Biochemist: What surface of the target does this nanobody cover? The target is a DUF930 domain-containing protein from Hyphomicrobiales.

Target sequence: MVKPSRMLSERVLDDPRSKNARKELSALAPADQVEQLCNLEAMAQVGAWSKELLPDRVVAYAMADTKMVGNDFSADGAALHSQRVWYQLKFKCELSPDHKKVAAFEFMVGEPIPKEDWGEHSLPDENGSLD

Starting nanobody: QVQLQESGGGLVQAGGSLRVSCAASGRTSSFLSWAWFRQAPGKEREFLAAMSWLGSTHYGDSVRGRFTISRDYAKNSVDLQLDGLRPEDTAVYYCAAGDFLGTSTKAEDYDYWGQGTQVTVSS

Here is the predicted structure of the unmutated complex.
């Protein structure tokens, strides 16, 4: 597990140009707000950690149910999309008591998920073409 | 260095349809906002459509109901489907992206721009 010392999602959400994104987030059901905020942190942290990955989507529940205990959101079977590939992702996301900020985060990027398994996990298929 | 490239423009008859695509390359932020604008000769750049990081969409009044913005994960592109095309839709179509979340109708809020693709609608 990689455990960064600095959270990255708050600065992006606080950008004045992100005002309607904050409104969109606050309009979701509370459980979905937590999930989306933690997914945002996961993409930012993996992107900062990796020189090769360019994360653009996370499905927190792809391969296992998520868990919420107190302020701790856990995704043991998440999937992360980068550059036409879905990767296994595990993360733990500790939220502030009001659930509006990520207070701590740790993650592990696993192996590429075989394309034949994407349908089983409801992951969008990619039709191959050269980049 | 983010590079945006539009494709899919061309000549089409009035009432027809066309799909334009925008692909990003190079190191990009995971938090891109996406939009389409257009500019006809002698006119100011016009906002068409935008997509937020959660997939919600916003459209300019002149194109609402006719144009559809979408994300294509297989191509890693943001597309604009142009339906019910009219001669006044003739313009260069530009994709834009920004390192912020959500949407904006203001061209100056977007950090990255493509070179544009020409759409020409004949009567």
């Amino acid at each position: 597990m990689v455990k960064p010392s600095r959270m990255l999602s708050e600065r992006v959400l606080d950008d004045p140009r992100s005002k309607n994104a904050r409104k969109e987030l606050s309009a979701l059901a509370p459980a979905d707000q937590v999930e989306q905020l933690c997914n945002l942190e996961a993409m930012a942290q993996v992107g900062a950690w990796s020189k090769e990955l360019l994360p653009d989507r996370v499905v927190a529940y792809a391969m296992a149910d998520t868990k919420m205990v107190g302020n701790d959101f856990s995704a043991d079977g998440a999937a992360l999309h980068s550059q036409r590939v879905w990767y296994q992702l595990k993360f733990k996301c500790e939220l502030s008591p009001d659930h509006k900020k990520v207070a701590a985060f740790e993650f592990m990027v696993g192996e590429p998920i075989p394309k034949e398994d994407w349908g089983e996990h409801s992951l969008p298929d990619e039709n191959g073409s050269l980049d | 260095q983010v590079q945006l490239q539009e494709s899919g423009g061309g000549l089409v008859q009035a009432g027809g349809s066309l799909r334009v695509s925008c692909a990003a390359s190079g190191r990009t932020s995971s938090f891109l906002s996406w939009a389409w604008f257009r500019q006809a000769p002698g006119k100011e750049r016009e906002f068409l459509a935008a997509m937020s990081w959660l997939g919600s969409t916003h459209y300019g009044d002149s194109v609402r109901g006719r144009f559809t913005i979408s994300r294509d994960y297989a191509k890693n592109s943001v597309d604009l489907q142009l339906d019910g095309l009219r001669p006044e839709d003739t313009a260069v179509y530009y994709c834009a992206a920004g390192d912020f979340l959500g949407t904006s109708t203001k061209a100056e809020d977007y950090d990255y721009w493509g070179q544009g693709t020409q759409v020409t609608v004949s009567s």

Structural biologist: It covers a largely helical face, with a hydrophobic patch at target V12, L13, L40, M43 and A44 and polar residues such as R17, N20, E24 and D56 around it. All three CDRs and part of the framework take part. Numbering is sequential along each chain. Every structure and outcome here is computed, and none is confirmed by experiment.

Biochemist: What does the binder mutation L101Q do?

Structural biologist: It is predicted to be deleterious. In CDR3, L101 lies against target V12, L13 and L40. Glutamine keeps V12 and the backbone hydrogen bond to target S18 but loses both leucines, probably because a polar amide suits that greasy patch poorly.

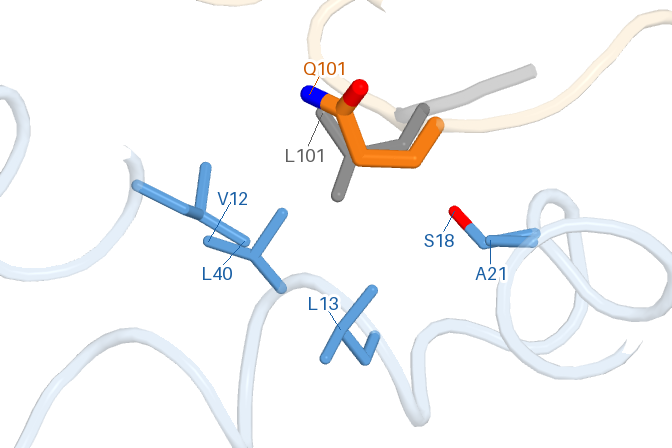
L101Q near target V12, L13, S18 and L40, with the old side chain gray, the new one orange and target residues blue. The close-ups each come from a single predicted structure, whose polar contacts are dashed; the description keeps to bonds found in a majority of the models.

Biochemist: And S30R+S56Q+G102L?

Structural biologist: That is a large predicted loss. Originally, binder S30 touches target M43 and bonds to the P55 backbone, binder S56 bonds to target E24, and binder G102 grazes target N20 and A21. All three grow bulkier, which may cause crowding, but the mutant cannot be placed reliably.

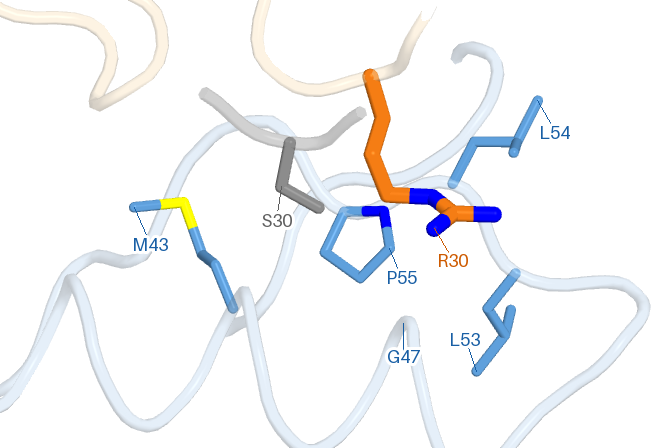
S30R beside target M43, G47, L54 and P55.

Biochemist: How does T28F+T103N+D111W fare?

Structural biologist: The modelled interface deteriorates. F28 in CDR1 rests against target L54, but in CDR3, N103 keeps only the backbone hydrogen bond to target N20, and W111 gives up the salt bridge to target R17. The lost polar pairings plausibly outweigh the added packing.

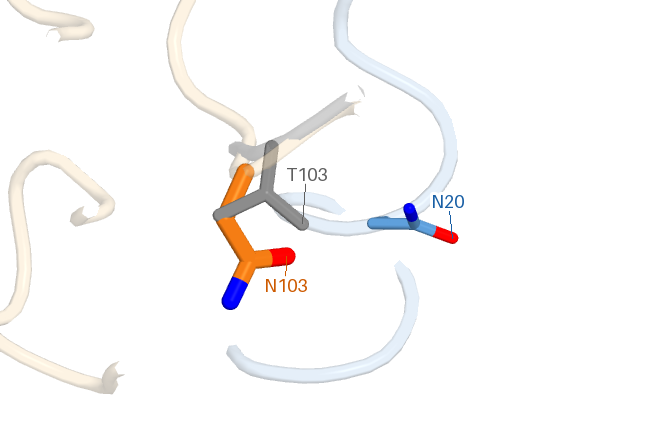
T103N beside target N20.

Biochemist: What about L101Q+G102V+D109G, all in CDR3?

Structural biologist: Predicted binding is sharply reduced, and no dependable arrangement emerges. The glutamine is already unfavorable alone. This mutant also enlarges the glycine and removes binder D109, which lies against target R17, so the blame cannot be divided.

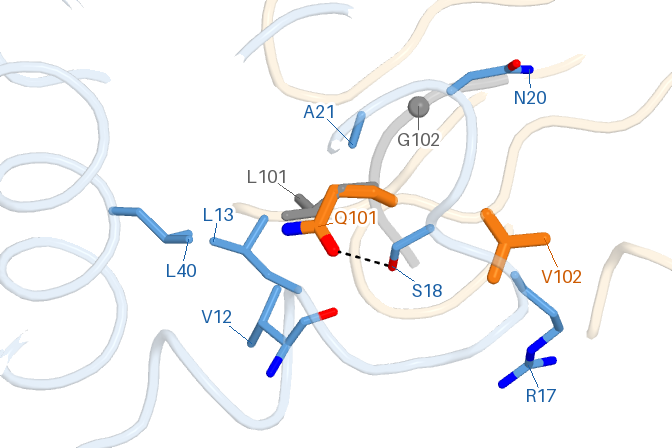
L101Q+G102V among target V12, L13, R17, N20 and L40.

Biochemist: And L101F+G102S+T103V?

Structural biologist: Predicted affinity is lower. F101 trades target V12 for A21 and L25, and S102 meets target N20, but V103 lacks threonine's hydroxyl and no longer bonds to N20. Binder F31 also leaves target L40 and A44. The larger ring's reach apparently fails to compensate.

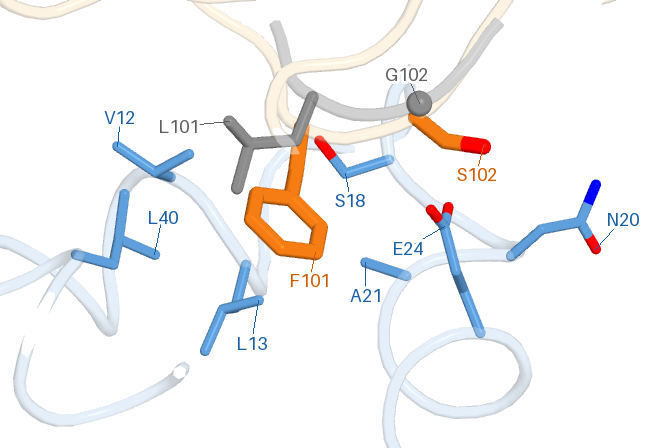
L101F+G102S near target L13, N20, A21 and L40.

Biochemist: What does S30T do by itself?

Structural biologist: It is predicted to be neutral. In CDR1, serine's contact with target M43 and its bond to the P55 backbone give way to simple packing against P55, so that bond seems dispensable. The starting design remains the running best.

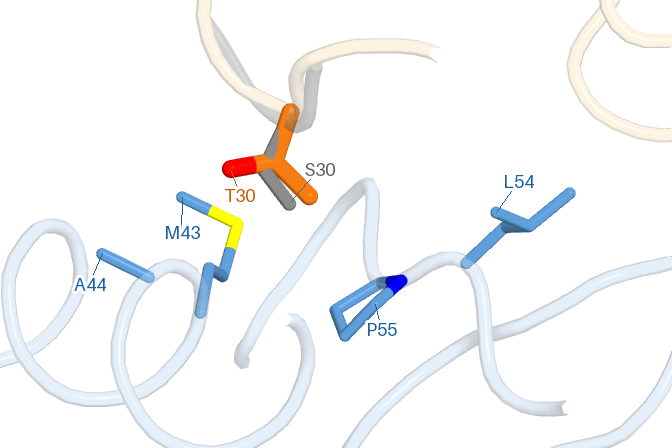
S30T near target M43, A44 and P55.

Biochemist: How about L32Y+S52T+D99E?

Structural biologist: The modelled interface improves, and this becomes the running best. L32 in CDR1 has no stable partner, whereas Y32 reaches target V12 and L40 as binder F31 withdraws from them. T52 in CDR2 keeps the hydrogen bond to target E24 and adds packing, while E99 in CDR3 stays peripheral. Binder S29 also meets target L54. The tyrosine is a plausible contributor, but the three mutations arrive together.

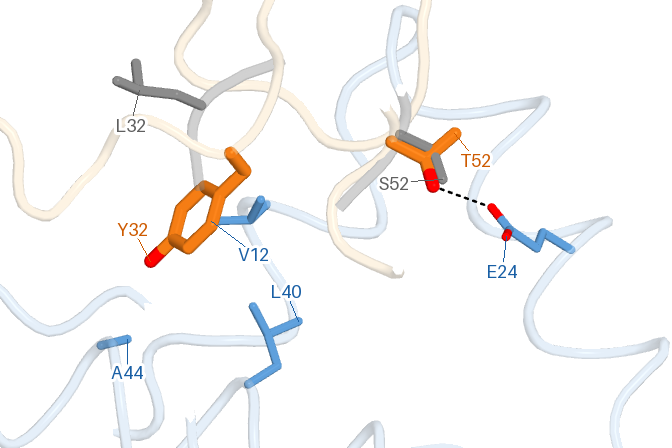
L32Y+S52T with target V12, E24, L40 and A44.

Biochemist: On that background, what does S104V do?

Structural biologist: It gives a predicted loss. Valine brings this previously unengaged CDR3 position against target R17, but binder T52 and L54 lose their hold on target E24. A new contact in one loop seems to come at another loop's expense.

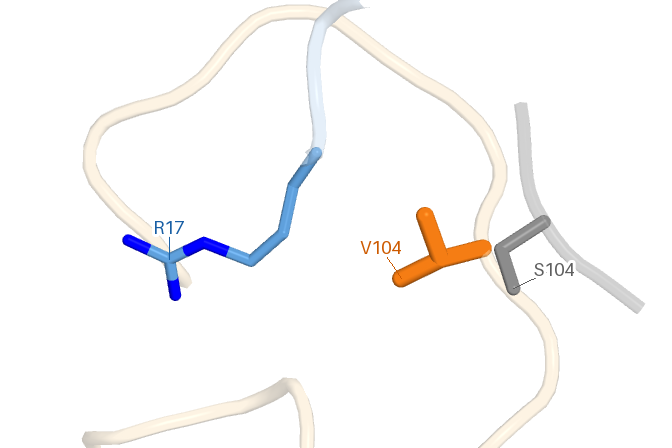
S104V beside target R17.

Biochemist: And S29L+S56E+F100M?

Structural biologist: That is predicted to be strongly deleterious, with no trustworthy placement. It replaces the serine against target L54, the hydroxyl bonded to target E24 and the ring lying on target D15 and R17. Repulsion between binder E56 and target E24 is one possible cause.

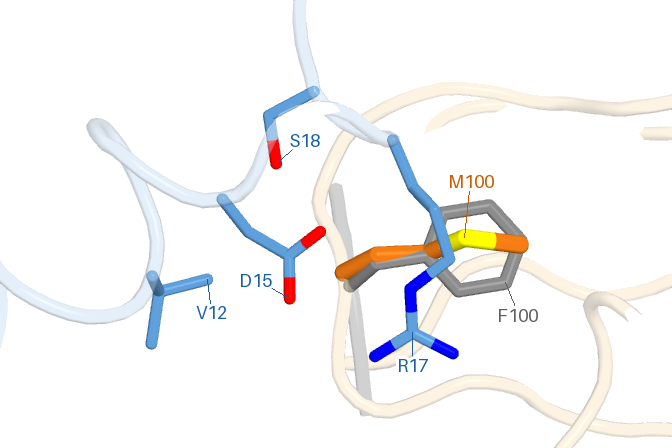
F100M near target V12, D15, R17 and S18.

Biochemist: What happens with S30G?

Structural biologist: Predicted binding is improved, and the mutation joins the running best. In this background S30 has no lasting contact, and glycine only brushes target P55. The gains lie elsewhere: binder Y32 reaches target M43, and framework R71 forms a backbone hydrogen bond with target N127, though some packing on target E24 and E126 goes. Glycine may let CDR1 settle more comfortably.

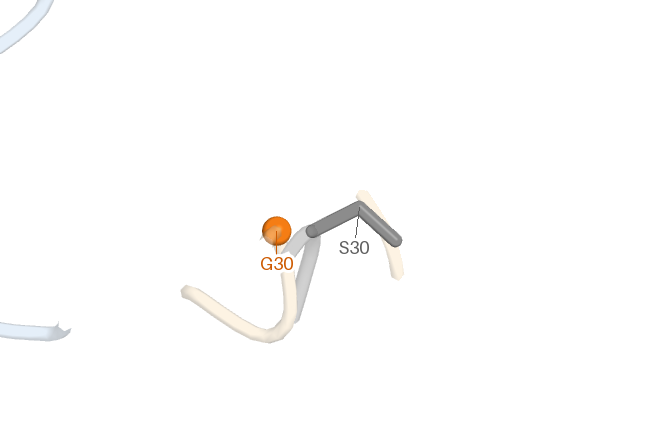
S30G, with no target residue close enough to be drawn.

Biochemist: How does S56P+F100Y+G102Q compare?

Structural biologist: Predicted affinity falls. Y100 adds target V12 and Q102 leans on target R17, but proline cannot donate serine's hydrogen bond to target E24. Binder R27 also loses its bonds to the target backbone at G47 and L53. Extra packing again appears to be poor payment for hydrogen bonds.

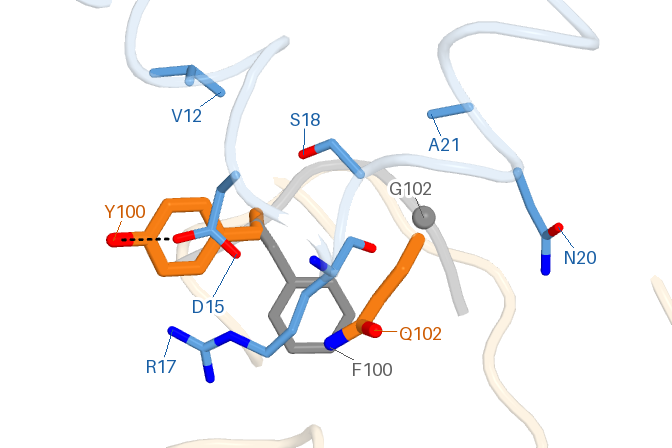
F100Y+G102Q near target V12, D15, R17 and N20.

Biochemist: And G26M+H58S+L101Y?

Structural biologist: The predicted loss is large, and the binding position becomes uncertain. Binder G26 and H58 only skim target L54 and N20, respectively, whereas L101 sits in the hydrophobic patch. A bulky, polar-tipped tyrosine there is the natural suspect, though it is not isolated.

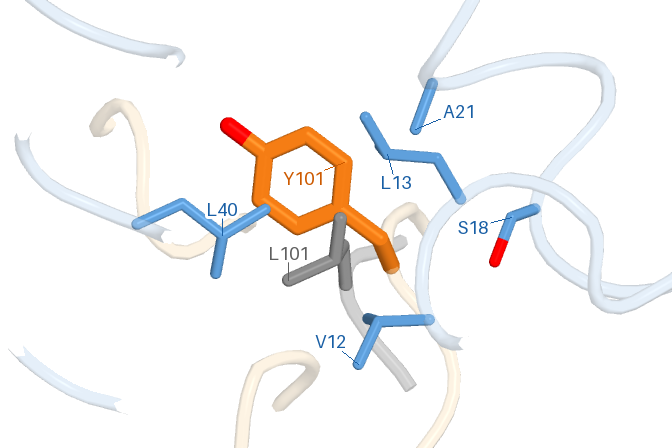
L101Y among target V12, L13, S18 and L40.

Biochemist: What of G30T+S56W+G102I?

Structural biologist: Predicted binding is greatly reduced. Two glycines at the target's surface become branched residues, and a large ring replaces the serine bonded to target E24. Crowding or lost loop flexibility could be responsible, but there is no reliable complex to inspect.

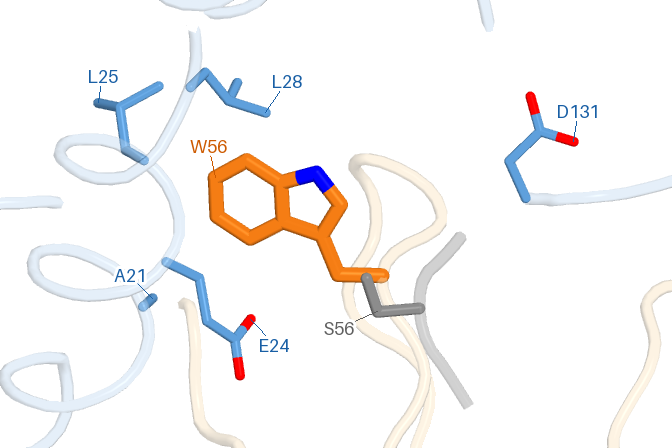
S56W near target A21, E24, L25 and L28.

Biochemist: What does R27L do alone?

Structural biologist: The modelled interface deteriorates severely. R27 in CDR1 hydrogen-bonds to the target backbone at G47, S50, K51 and L53, where a helix runs into a loop. Leucine's side chain cannot do that, and it hardly reaches target L54. Binder Y32 also yields target V12 and L40 to binder F31, suggesting that the arginine positions the whole loop.

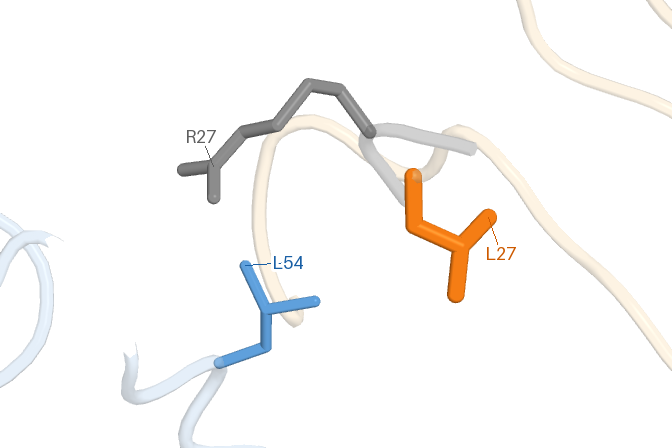
R27L near target L54, with the old binder laid onto the new pose.

Biochemist: And Y32F+L54I+S56Y?

Structural biologist: Predicted affinity is much lower. F32 disengages from the hydrophobic patch. In CDR2, I54 keeps target Q36 but loses E24, and Y56 exchanges the E24 hydrogen bond for contact with target L28. Several of binder R27's bonds go too, so the damage spans both loops.

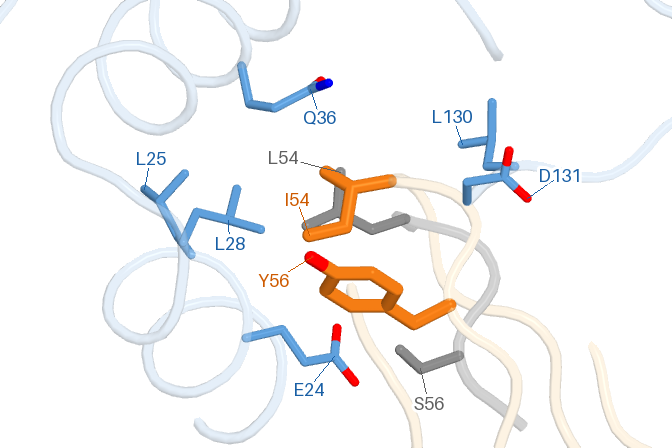
L54I+S56Y near target E24, L25, L28 and Q36.

Biochemist: What about Y32F on its own?

Structural biologist: It is predicted to be deleterious, though less so than the triple mutant. Without the hydroxyl, the ring loses steady contact with target V12, L40 and M43. The hydroxyl may help orient it, but no hydrogen bond to the target appears that would explain this.

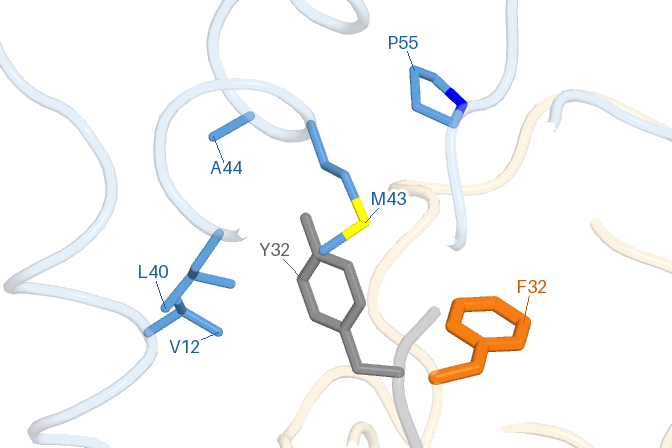
Y32F near target V12, L40, M43 and P55.

Biochemist: And Y32P?

Structural biologist: That brings a large predicted loss, with no convincing docked arrangement. Proline removes the ring that covers target V12, L40 and M43, and its constrained backbone may also distort CDR1.

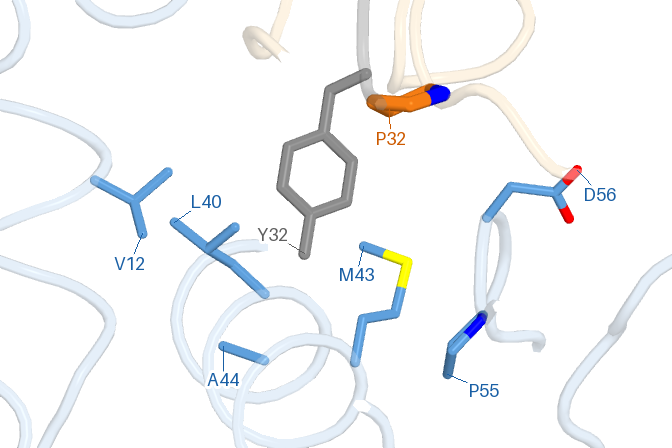
Y32P near target V12, L40, M43 and A44.

Biochemist: What does L101D do?

Structural biologist: Predicted binding is reduced. Aspartate keeps the backbone bond to target S18 and touches A21, but abandons target V12, L13 and L40 and puts a negative charge near E24. As with glutamine, lost hydrophobic packing is a likely cost, perhaps compounded by repulsion.

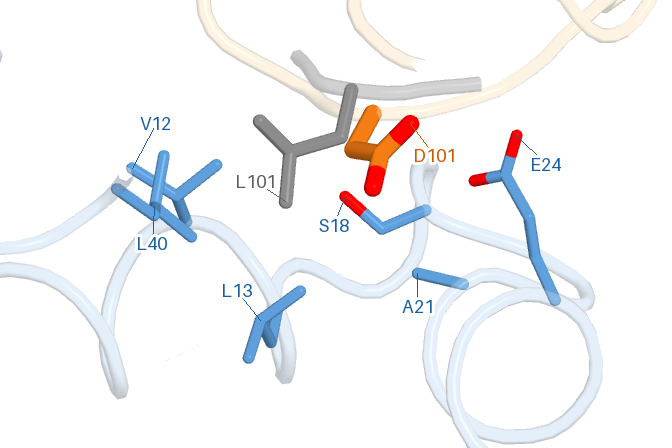
L101D among target V12, L13, A21, E24 and L40.

Biochemist: Which design is best overall?

Structural biologist: The one carrying S30G+L32Y+S52T+D99E. Its interface is confidently modelled, and it represents a large predicted gain over the start.

Final sequence: QVQLQESGGGLVQAGGSLRVSCAASGRTSGFYSWAWFRQAPGKEREFLAAMTWLGSTHYGDSVRGRFTISRDYAKNSVDLQLDGLRPEDTAVYYCAAGEFLGTSTKAEDYDYWGQGTQVTVSS

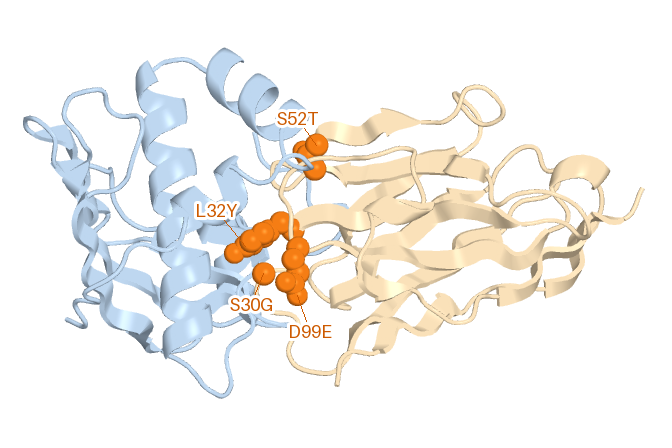
The whole final complex, with the target pale blue, the binder pale orange and side chains that differ from the start as orange spheres.

Biochemist: So what does this target want from a binder?

Structural biologist: The predictions favor covering its hydrophobic patch with tyrosine at binder position 32 and leucine at 101, while arginine at 27 grips the nearby target backbone. Single mutations support each choice, as they do glycine at 30.

Around that core, they favor small hydroxyl residues at binder 52 and 56 for target E24, threonine at 103 for target N20, and binder F100, D109 and D111 around target R17, although this evidence comes from contacts and combined mutations. Binder W53 against target Q36 and L40, and framework R71 and Y73 against target D56, R57 and H81, also carry the modelled interface but are never varied.

They disfavor polar or charged replacements at binder 101, phenylalanine or proline at 32, leucine at 27 and valine at 104. Every mutant that replaces binder S56 or G102 is also a predicted loss, though always alongside other changes. Above all, new hydrophobic contact at the rim tends not to pay when it costs the hydrogen bonds already there.